The target was the phosphocarrier protein HPr from Xenorhabdus.

Target sequence: MIEYSVVVTAPSGLHTRPSAQLCNLAKTYNGTIEIISGDKSANLKSMFKIISMGIKSGMEVTIRVEGENEEEMAQSVVELIRNIKE

Starting nanobody, numbered sequentially along the chain: QLQLQESGPGLVKPSETLSLTCTVSGGSISGGFGLWSWIRQPPGKGLEWIGHILYPGYTIYNPSLENRVTISVDTSKNQFSLKLSSVTAADTAVYYCARLRVNRNGERSYAYRGQGTLVTVSS

Structure prediction before any mutation:
Amino acid sequence: MIEYSVVVTAPSGLHTRPSAQLCNLAKTYNGTIEIISGDKSANLKSMFKIISMGIKSGMEVTIRVEGENEEEMAQSVVELIRNIKE
Amino acid sequence: QLQLQESGPGLVKPSETLSLTCTVSGGSISGGFGLWSWIRQPPGKGLEWIGHILYPGYTIYNPSLENRVTISVDTSKNQFSLKLSSVTAADTAVYYCARLRVNRNGERSYAYRGQGTLVTVSS
Repeated sequence: MIEYSVVVTAPSGLHTRPSAQLCNLAKTYNGTIEIISGDKSANLKSMFKIISMGIKSGMEVTIRVEGENEEEMAQSVVELIRNIKE
Repeated sequence: QLQLQESGPGLVKPSETLSLTCTVSGGSISGGFGLWSWIRQPPGKGLEWIGHILYPGYTIYNPSLENRVTISVDTSKNQFSLKLSSVTAADTAVYYCARLRVNRNGERSYAYRGQGTLVTVSS
């Protein structure tokens, strides 16, 4: 299990399109992936649960990954989050 | 051991398209998750990130180049490619393909890269 942290740069936070991009990437992974913000967490493979977390631009989130190639997957997810422009 | 090798023309005329290919050995682009990247170093300047391609094909480009850049993958050849359109003399640089590593603080490392290939844009 590994955890990486990243600040959300998407101007509207993790709303519909950013959440869909994350979900699509996460669904390619056979292991467990979660997004954590404060006391809340969501399965990154569930688009609606990501949206309902209410993550806004400038908030720091933690990506928790467990499984095969967990470090590589965590790196890919945080890099995607850092570079979302919408 | 993972190895990356750049190939392509070293001289490109202004307004044409720069096209490079990276051949990956000792690892699989399709078999694992990773950030497969193109970077460049213009003469006398630092490294500039061009873009990453994520399997299954998510692409993240440097905003300063995104209108001119395409990065693609050919899994059957275990290769990924760069196309940079409408080049000018400002695009003269040593081009590297790399596997990006990102630490827990979000700092990027390009230590896993090819030897580099000089591309000169000249009339």

All structures and binding outcomes described here were computed by a predictive model rather than measured.

When introduced into the starting binder, F33Y, Y58I and R108E greatly impaired predicted binding. Binder F33 had rested against target T28, Y29, E72 and M73, and binder Y58 against target N24 and L25. In CDR3, R108 had formed a salt bridge with target E79, so a glutamate there may have turned attraction into repulsion. The variant had no reliable pose, however, and no single change could be blamed. The starting sequence remained the working design.

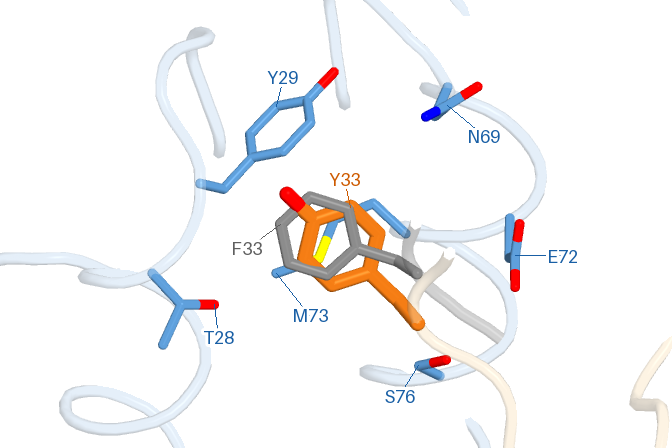
F33Y near target T28, Y29, E72 and M73, with the old side chain gray, the new one orange and target residues blue. Dashes in these pictures mark polar contacts in a single prediction; only those that persist from model to model count as bonds in the text.

With V102T and R108Q, the binder was predicted to rank far below the working design. Binder V102 had packed against target Q75 and made backbone hydrogen bonds to target Y4 and Q75. Threonine added polarity there, while glutamine removed the charge that paired with target E79. Either could explain why the variant lacked a dependable placement.

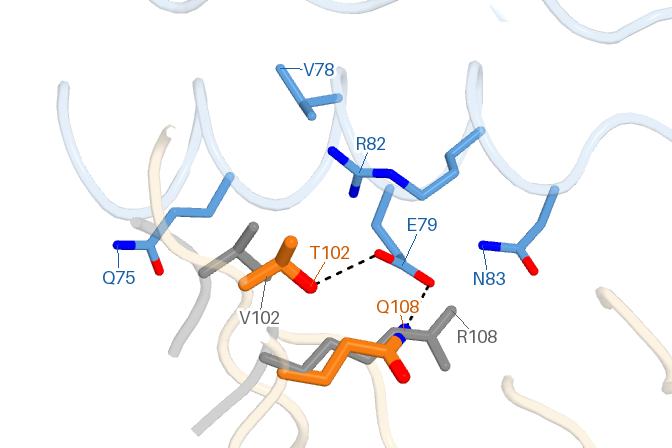
V102T and R108Q beside target Q75, V78, E79 and R82.

The binder with R99H and G106W underperformed the working design in the prediction. Binder R99 had formed a salt bridge with target E72, which a shorter, mostly neutral histidine would struggle to preserve. The backbone of binder G106 had hydrogen-bonded to target R82, where tryptophan may have been too bulky. The new contacts could not be established.

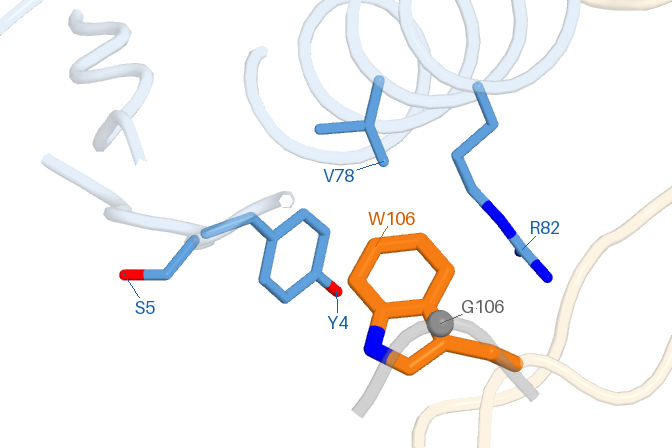
G106W near target Y4, S5, V78 and R82.

For Y58S and E107T, the computed effect on binding was unfavorable. Serine removed the CDR2 ring that had lain against target N24 and L25, whereas binder E107 had only grazed target R82. Lost packing was a plausible cause, but no trustworthy pose was available to support it.

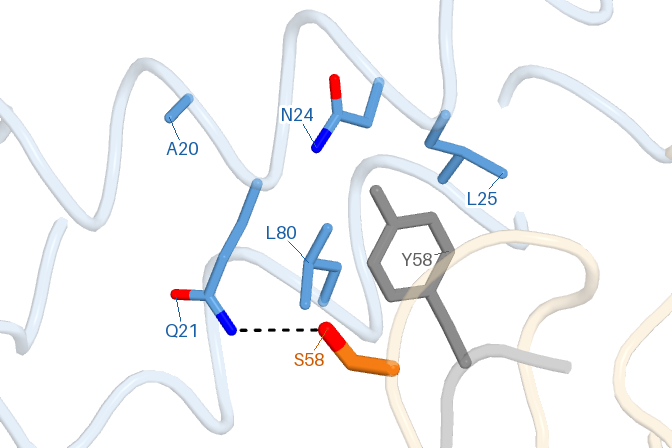
Y58S near target Q21, N24, L25 and L80.

Predicted binding by the variant with L100Y, R101L and G106E trailed far behind that of the working design. These CDR3 positions had supplied, respectively, packing against target E79, salt bridges with target E71 and E72, and a backbone hydrogen bond to target R82. Removing a positive charge and adding a negative one probably suited this acidic helix poorly, although the variant's placement was uncertain.

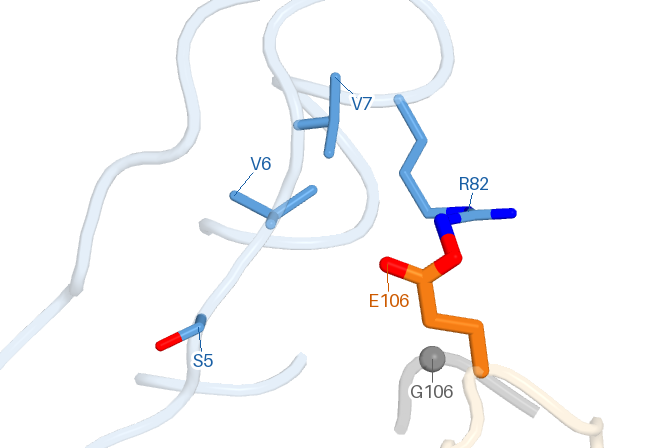
G106E near target S5, V6, V7 and R82.

Next, R99A and V102W were examined, and modelled binding was diminished. Alanine could not replace the salt bridge to target E72, and tryptophan may have crowded the spot where the binder's backbone approached target Q75. No well-defined complex emerged.

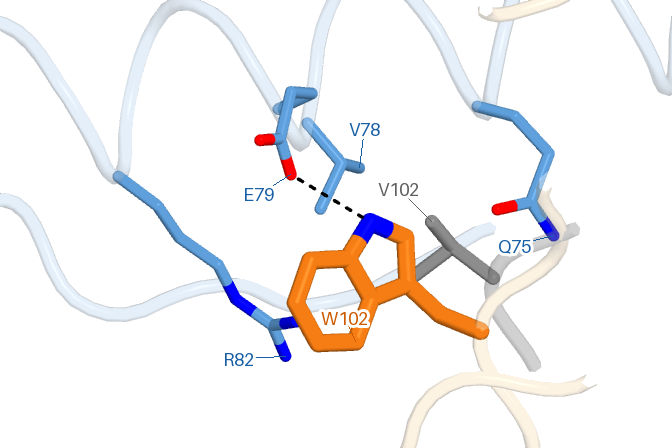
V102W beside target Q75, V78, E79 and R82.

Introduced together, G32S and N103T improved predicted binding. Binder S32 brushed target N69 and E72, where glycine had brushed only the former, and binder T103 remained as marginal to target Y4 as asparagine had been. Elsewhere, binder L54 gained packing against target L25, while binder F33 lost its contact with target E72 and binder V102 its backbone bond to target Y4. These contacts did not clearly explain the gain. The variant became the working design.

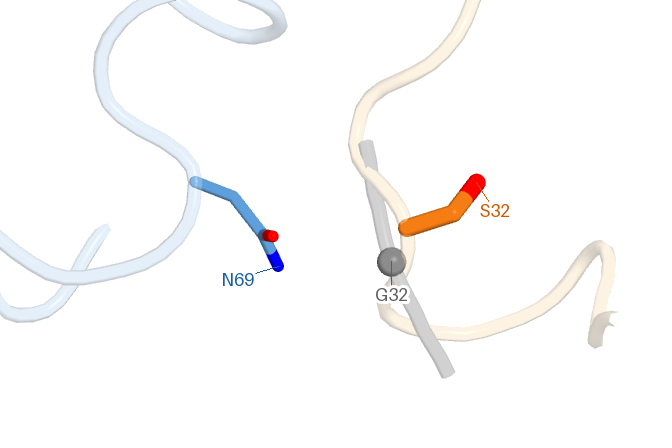
G32S beside target N69.

With I60H and R108T, the binder was expected to rank far below the working design. Binder I60 had packed against target E79 and N83, and histidine offered a more polar, differently shaped surface. Threonine had neither the reach nor the charge for the salt bridge to target E79. Disturbing both partners of that glutamate may have left the binder without a reliable pose.

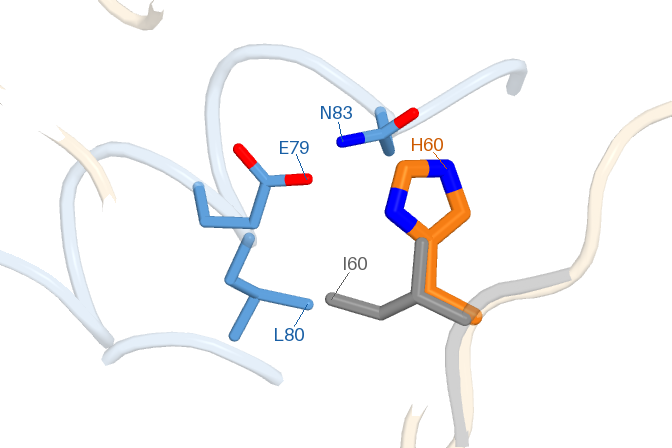
I60H, laid onto the earlier design's pose, with target E79, L80 and N83.

The binder carrying F33M and R101K fell short of the working design in predicted binding. Binder M33 kept the backbone hydrogen bond to target S76 but traded the ring's contacts with target T28, Y29 and M73 for target N69. Binder K101 merely skimmed target Q75, whereas arginine had paired with target E72, suggesting that positive charge alone did not secure that bridge. New packing elsewhere, including binder W49 against target N83, apparently did not compensate.

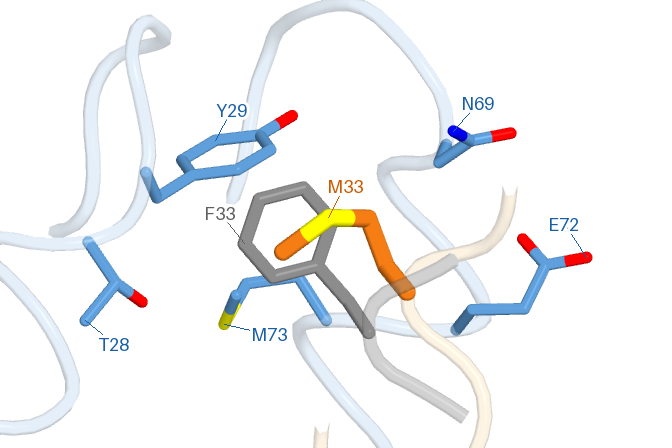
F33M among target T28, Y29, N69 and M73.

For F33Y and Y58I, the predicted effect on binding was favorable. Binder Y33 gave up target T28 but added packing against target N69 and E72, keeping its other contacts. Binder I58 lost target N24 while staying against target L25, a suitable nonpolar partner. Both changes entered the working design. Their earlier poor showing alongside R108E pointed to that charge reversal as the likely cause, although the two backgrounds also differed at binder positions 32 and 103.

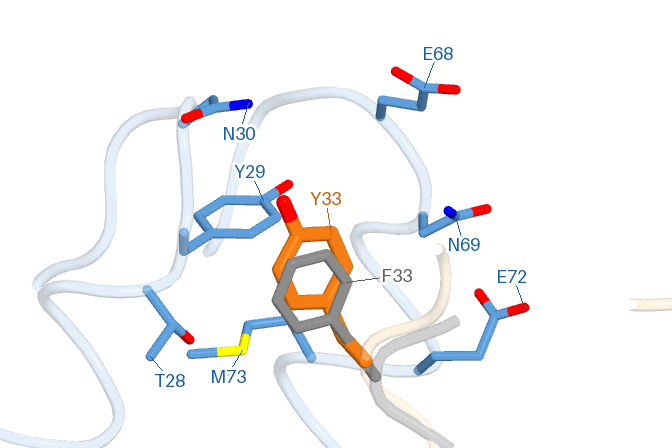
F33Y among target Y29, N69, E72 and M73.

Computed binding by the variant with Y33S, G34A and G106S far surpassed that of the working design. Binder S33 gave up packing against target Y29 and N69 but added a backbone hydrogen bond to target E72, keeping the one to target S76. Binder A34 packed against target E72, which glycine had scarcely reached, and binder S106 preserved the backbone bond to target R82. Binder G31 also gained a backbone bond to target N69, while binder W49 and L54 met target N83 and T28, respectively. Removing the ring may have let CDR1 settle closer to the helix, though no change was tested alone. All three were carried forward.

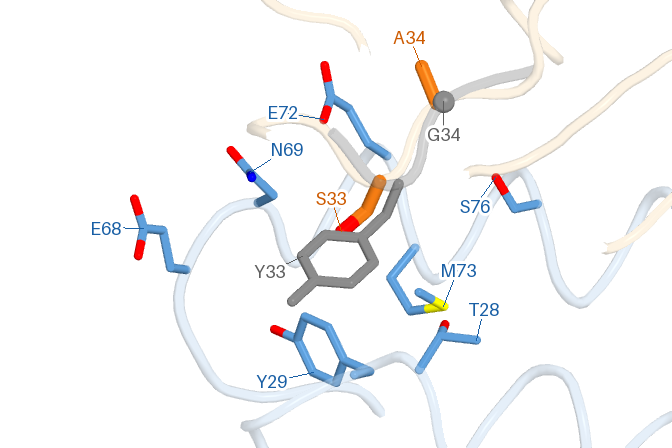
Y33S and G34A near target N69, E72, M73 and S76.

When S33Y, A34S and I58Y were examined, predicted binding was diminished. Binder Y33 regained target Y29 but lost the backbone bond to target E72, and binder S34 no longer packed against that glutamate. Binder position 58 moved from target N24, its partner in the working design, to target Q21 and L80. A looser CDR1 fit may have outweighed a regained salt bridge between binder R101 and target E72.

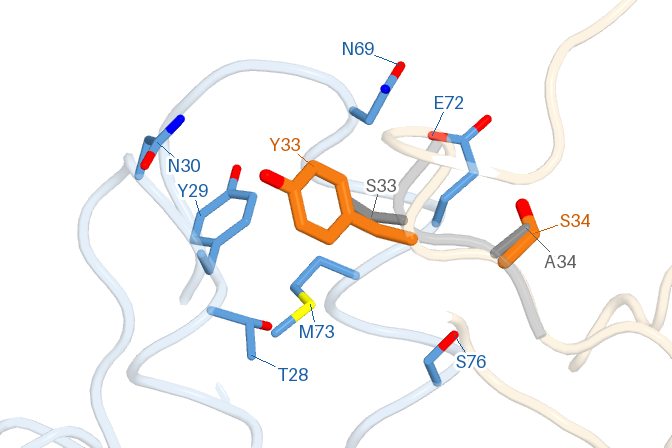
S33Y and A34S near target Y29, E72, M73 and S76.

Placed in the working design, G31Y and V102S severely impaired modelled binding. Both original residues had hydrogen-bonded through their backbones, binder G31 to target N69 and binder V102 to target Q75, and the valine had also packed against target Q75 and V78. Tyrosine may have restricted the loop while serine removed nonpolar surface, but the variant could not be positioned with confidence.

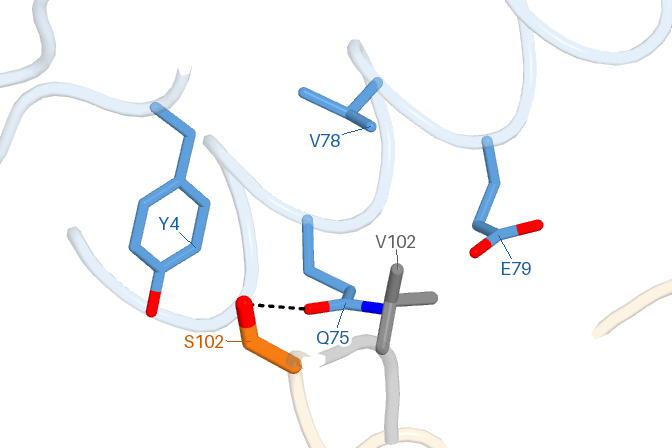
V102S near target Y4, Q75, V78 and E79.

With S32R, S106Q and E107Y, the binder was predicted to rank far below the working design. Binder R32 and Y107 made no lasting target contact, where their predecessors had made faint ones. Binder Q106 hydrogen-bonded to target R82 and the backbone of target S5, and packed against target V6. The pose shifted, however, and CDR1 lost its backbone bonds to target N69 and E72. Local gains in one loop seemed to come at the expense of another.

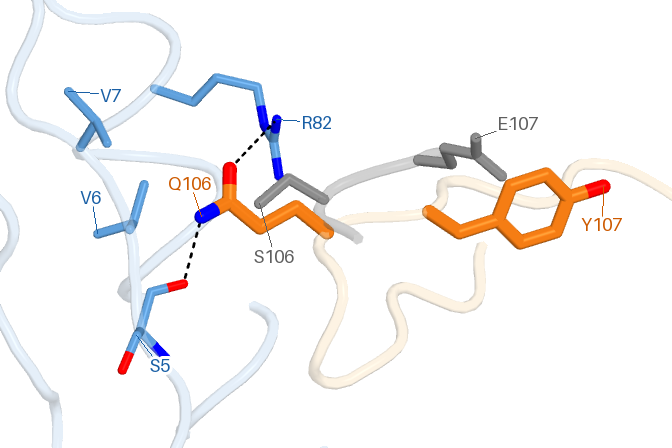
S106Q and E107Y beside target S5, V6, V7 and R82.

The binder with S32L, R99K and R101W greatly underperformed the working design in the prediction. Binder L32 remained peripheral, and binder K99 kept the salt bridge to target E72. Binder W101 replaced the salt bridge to target E71 with packing against target E71 and Q75. Binder S33 also lost its hold on target E72, and binder L54 on target T28. The missing charge pair and the disturbed CDR1 may both have contributed.

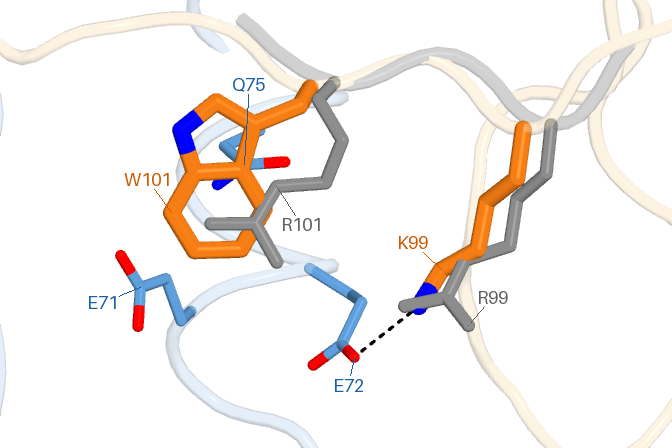
R101W and R99K beside target E71, E72 and Q75.

For S33Y and I58Y, the modelled effect on binding was unfavorable. Binder Y33 gained a hydrogen bond to the backbone of target T28 but lost its contacts with target E72, while binder Y58 lay against target L80 instead of N24. Binder A34, though retained, also lost its packing against target E72. Restoring the two tyrosines was thus enough to lower the ranking without A34S, possibly because their bulk changed how the loops sat.

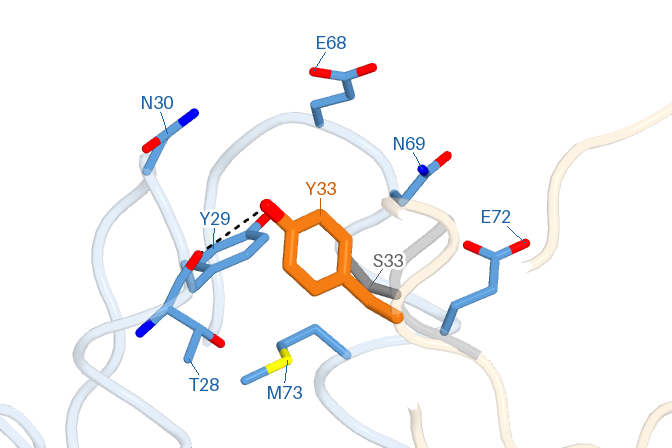
S33Y among target T28, Y29, E72 and M73.

Predicted binding by the P56L and R108N variant lagged far behind that of the working design. Binder P56 had rested on target T28, and binder R108 had paired with and packed against target E79 while hydrogen-bonding to target N83. Leucine may have loosened CDR2, and the short, neutral asparagine could not supply the salt bridge. No credible pose was obtained.

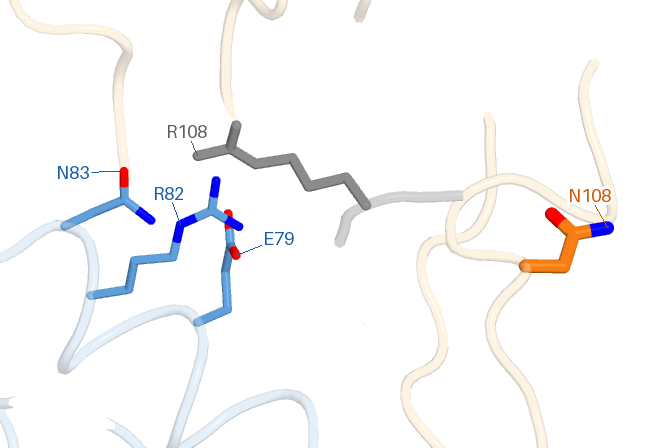
R108N, laid onto the earlier design's pose, with target E79, R82 and N83.

The best design overall carried G32S, F33S, G34A, Y58I, N103T and G106S relative to the start. It ranked far above the start in predicted binding, and its interface was modelled with confidence.

Final sequence: QLQLQESGPGLVKPSETLSLTCTVSGGSISGSSALWSWIRQPPGKGLEWIGHILYPGITIYNPSLENRVTISVDTSKNQFSLKLSSVTAADTAVYYCARLRVTRNSERSYAYRGQGTLVTVSS

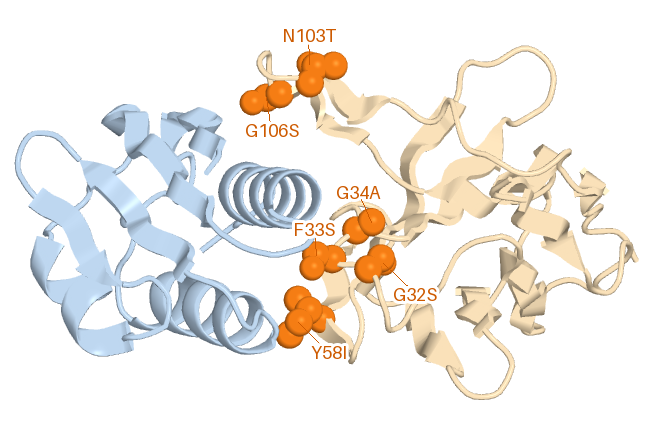
The final complex, with the target pale blue, the binder pale orange and side chains that differ from the start as orange spheres.

The predictions favored a binder that met the target's acidic helix with arginines: binder R99, R101 and R108 paired with target E72, E71 and E79, respectively. Every variant replacing one of them ranked lower, though always alongside other changes. Losing binder R108 consistently accompanied a large drop, even though it lay near the like charge of target R82.

In CDR1, the predictions favored small residues, with G31, S33 and A34 providing backbone hydrogen bonds and close packing around target N69, E72 and S76. Aliphatic side chains suited binder positions 58, 60 and 102, with V102 against target Q75 and V78, and a small residue at binder position 106 preserved the backbone bond to target R82. Binder L35, H52 and L100 further surrounded target E79. The changes to avoid, on this evidence, were removal or reversal of the arginine charges, polar or oversized replacements for binder V102, and added bulk that won local contacts at the cost of the CDR1 backbone bonds.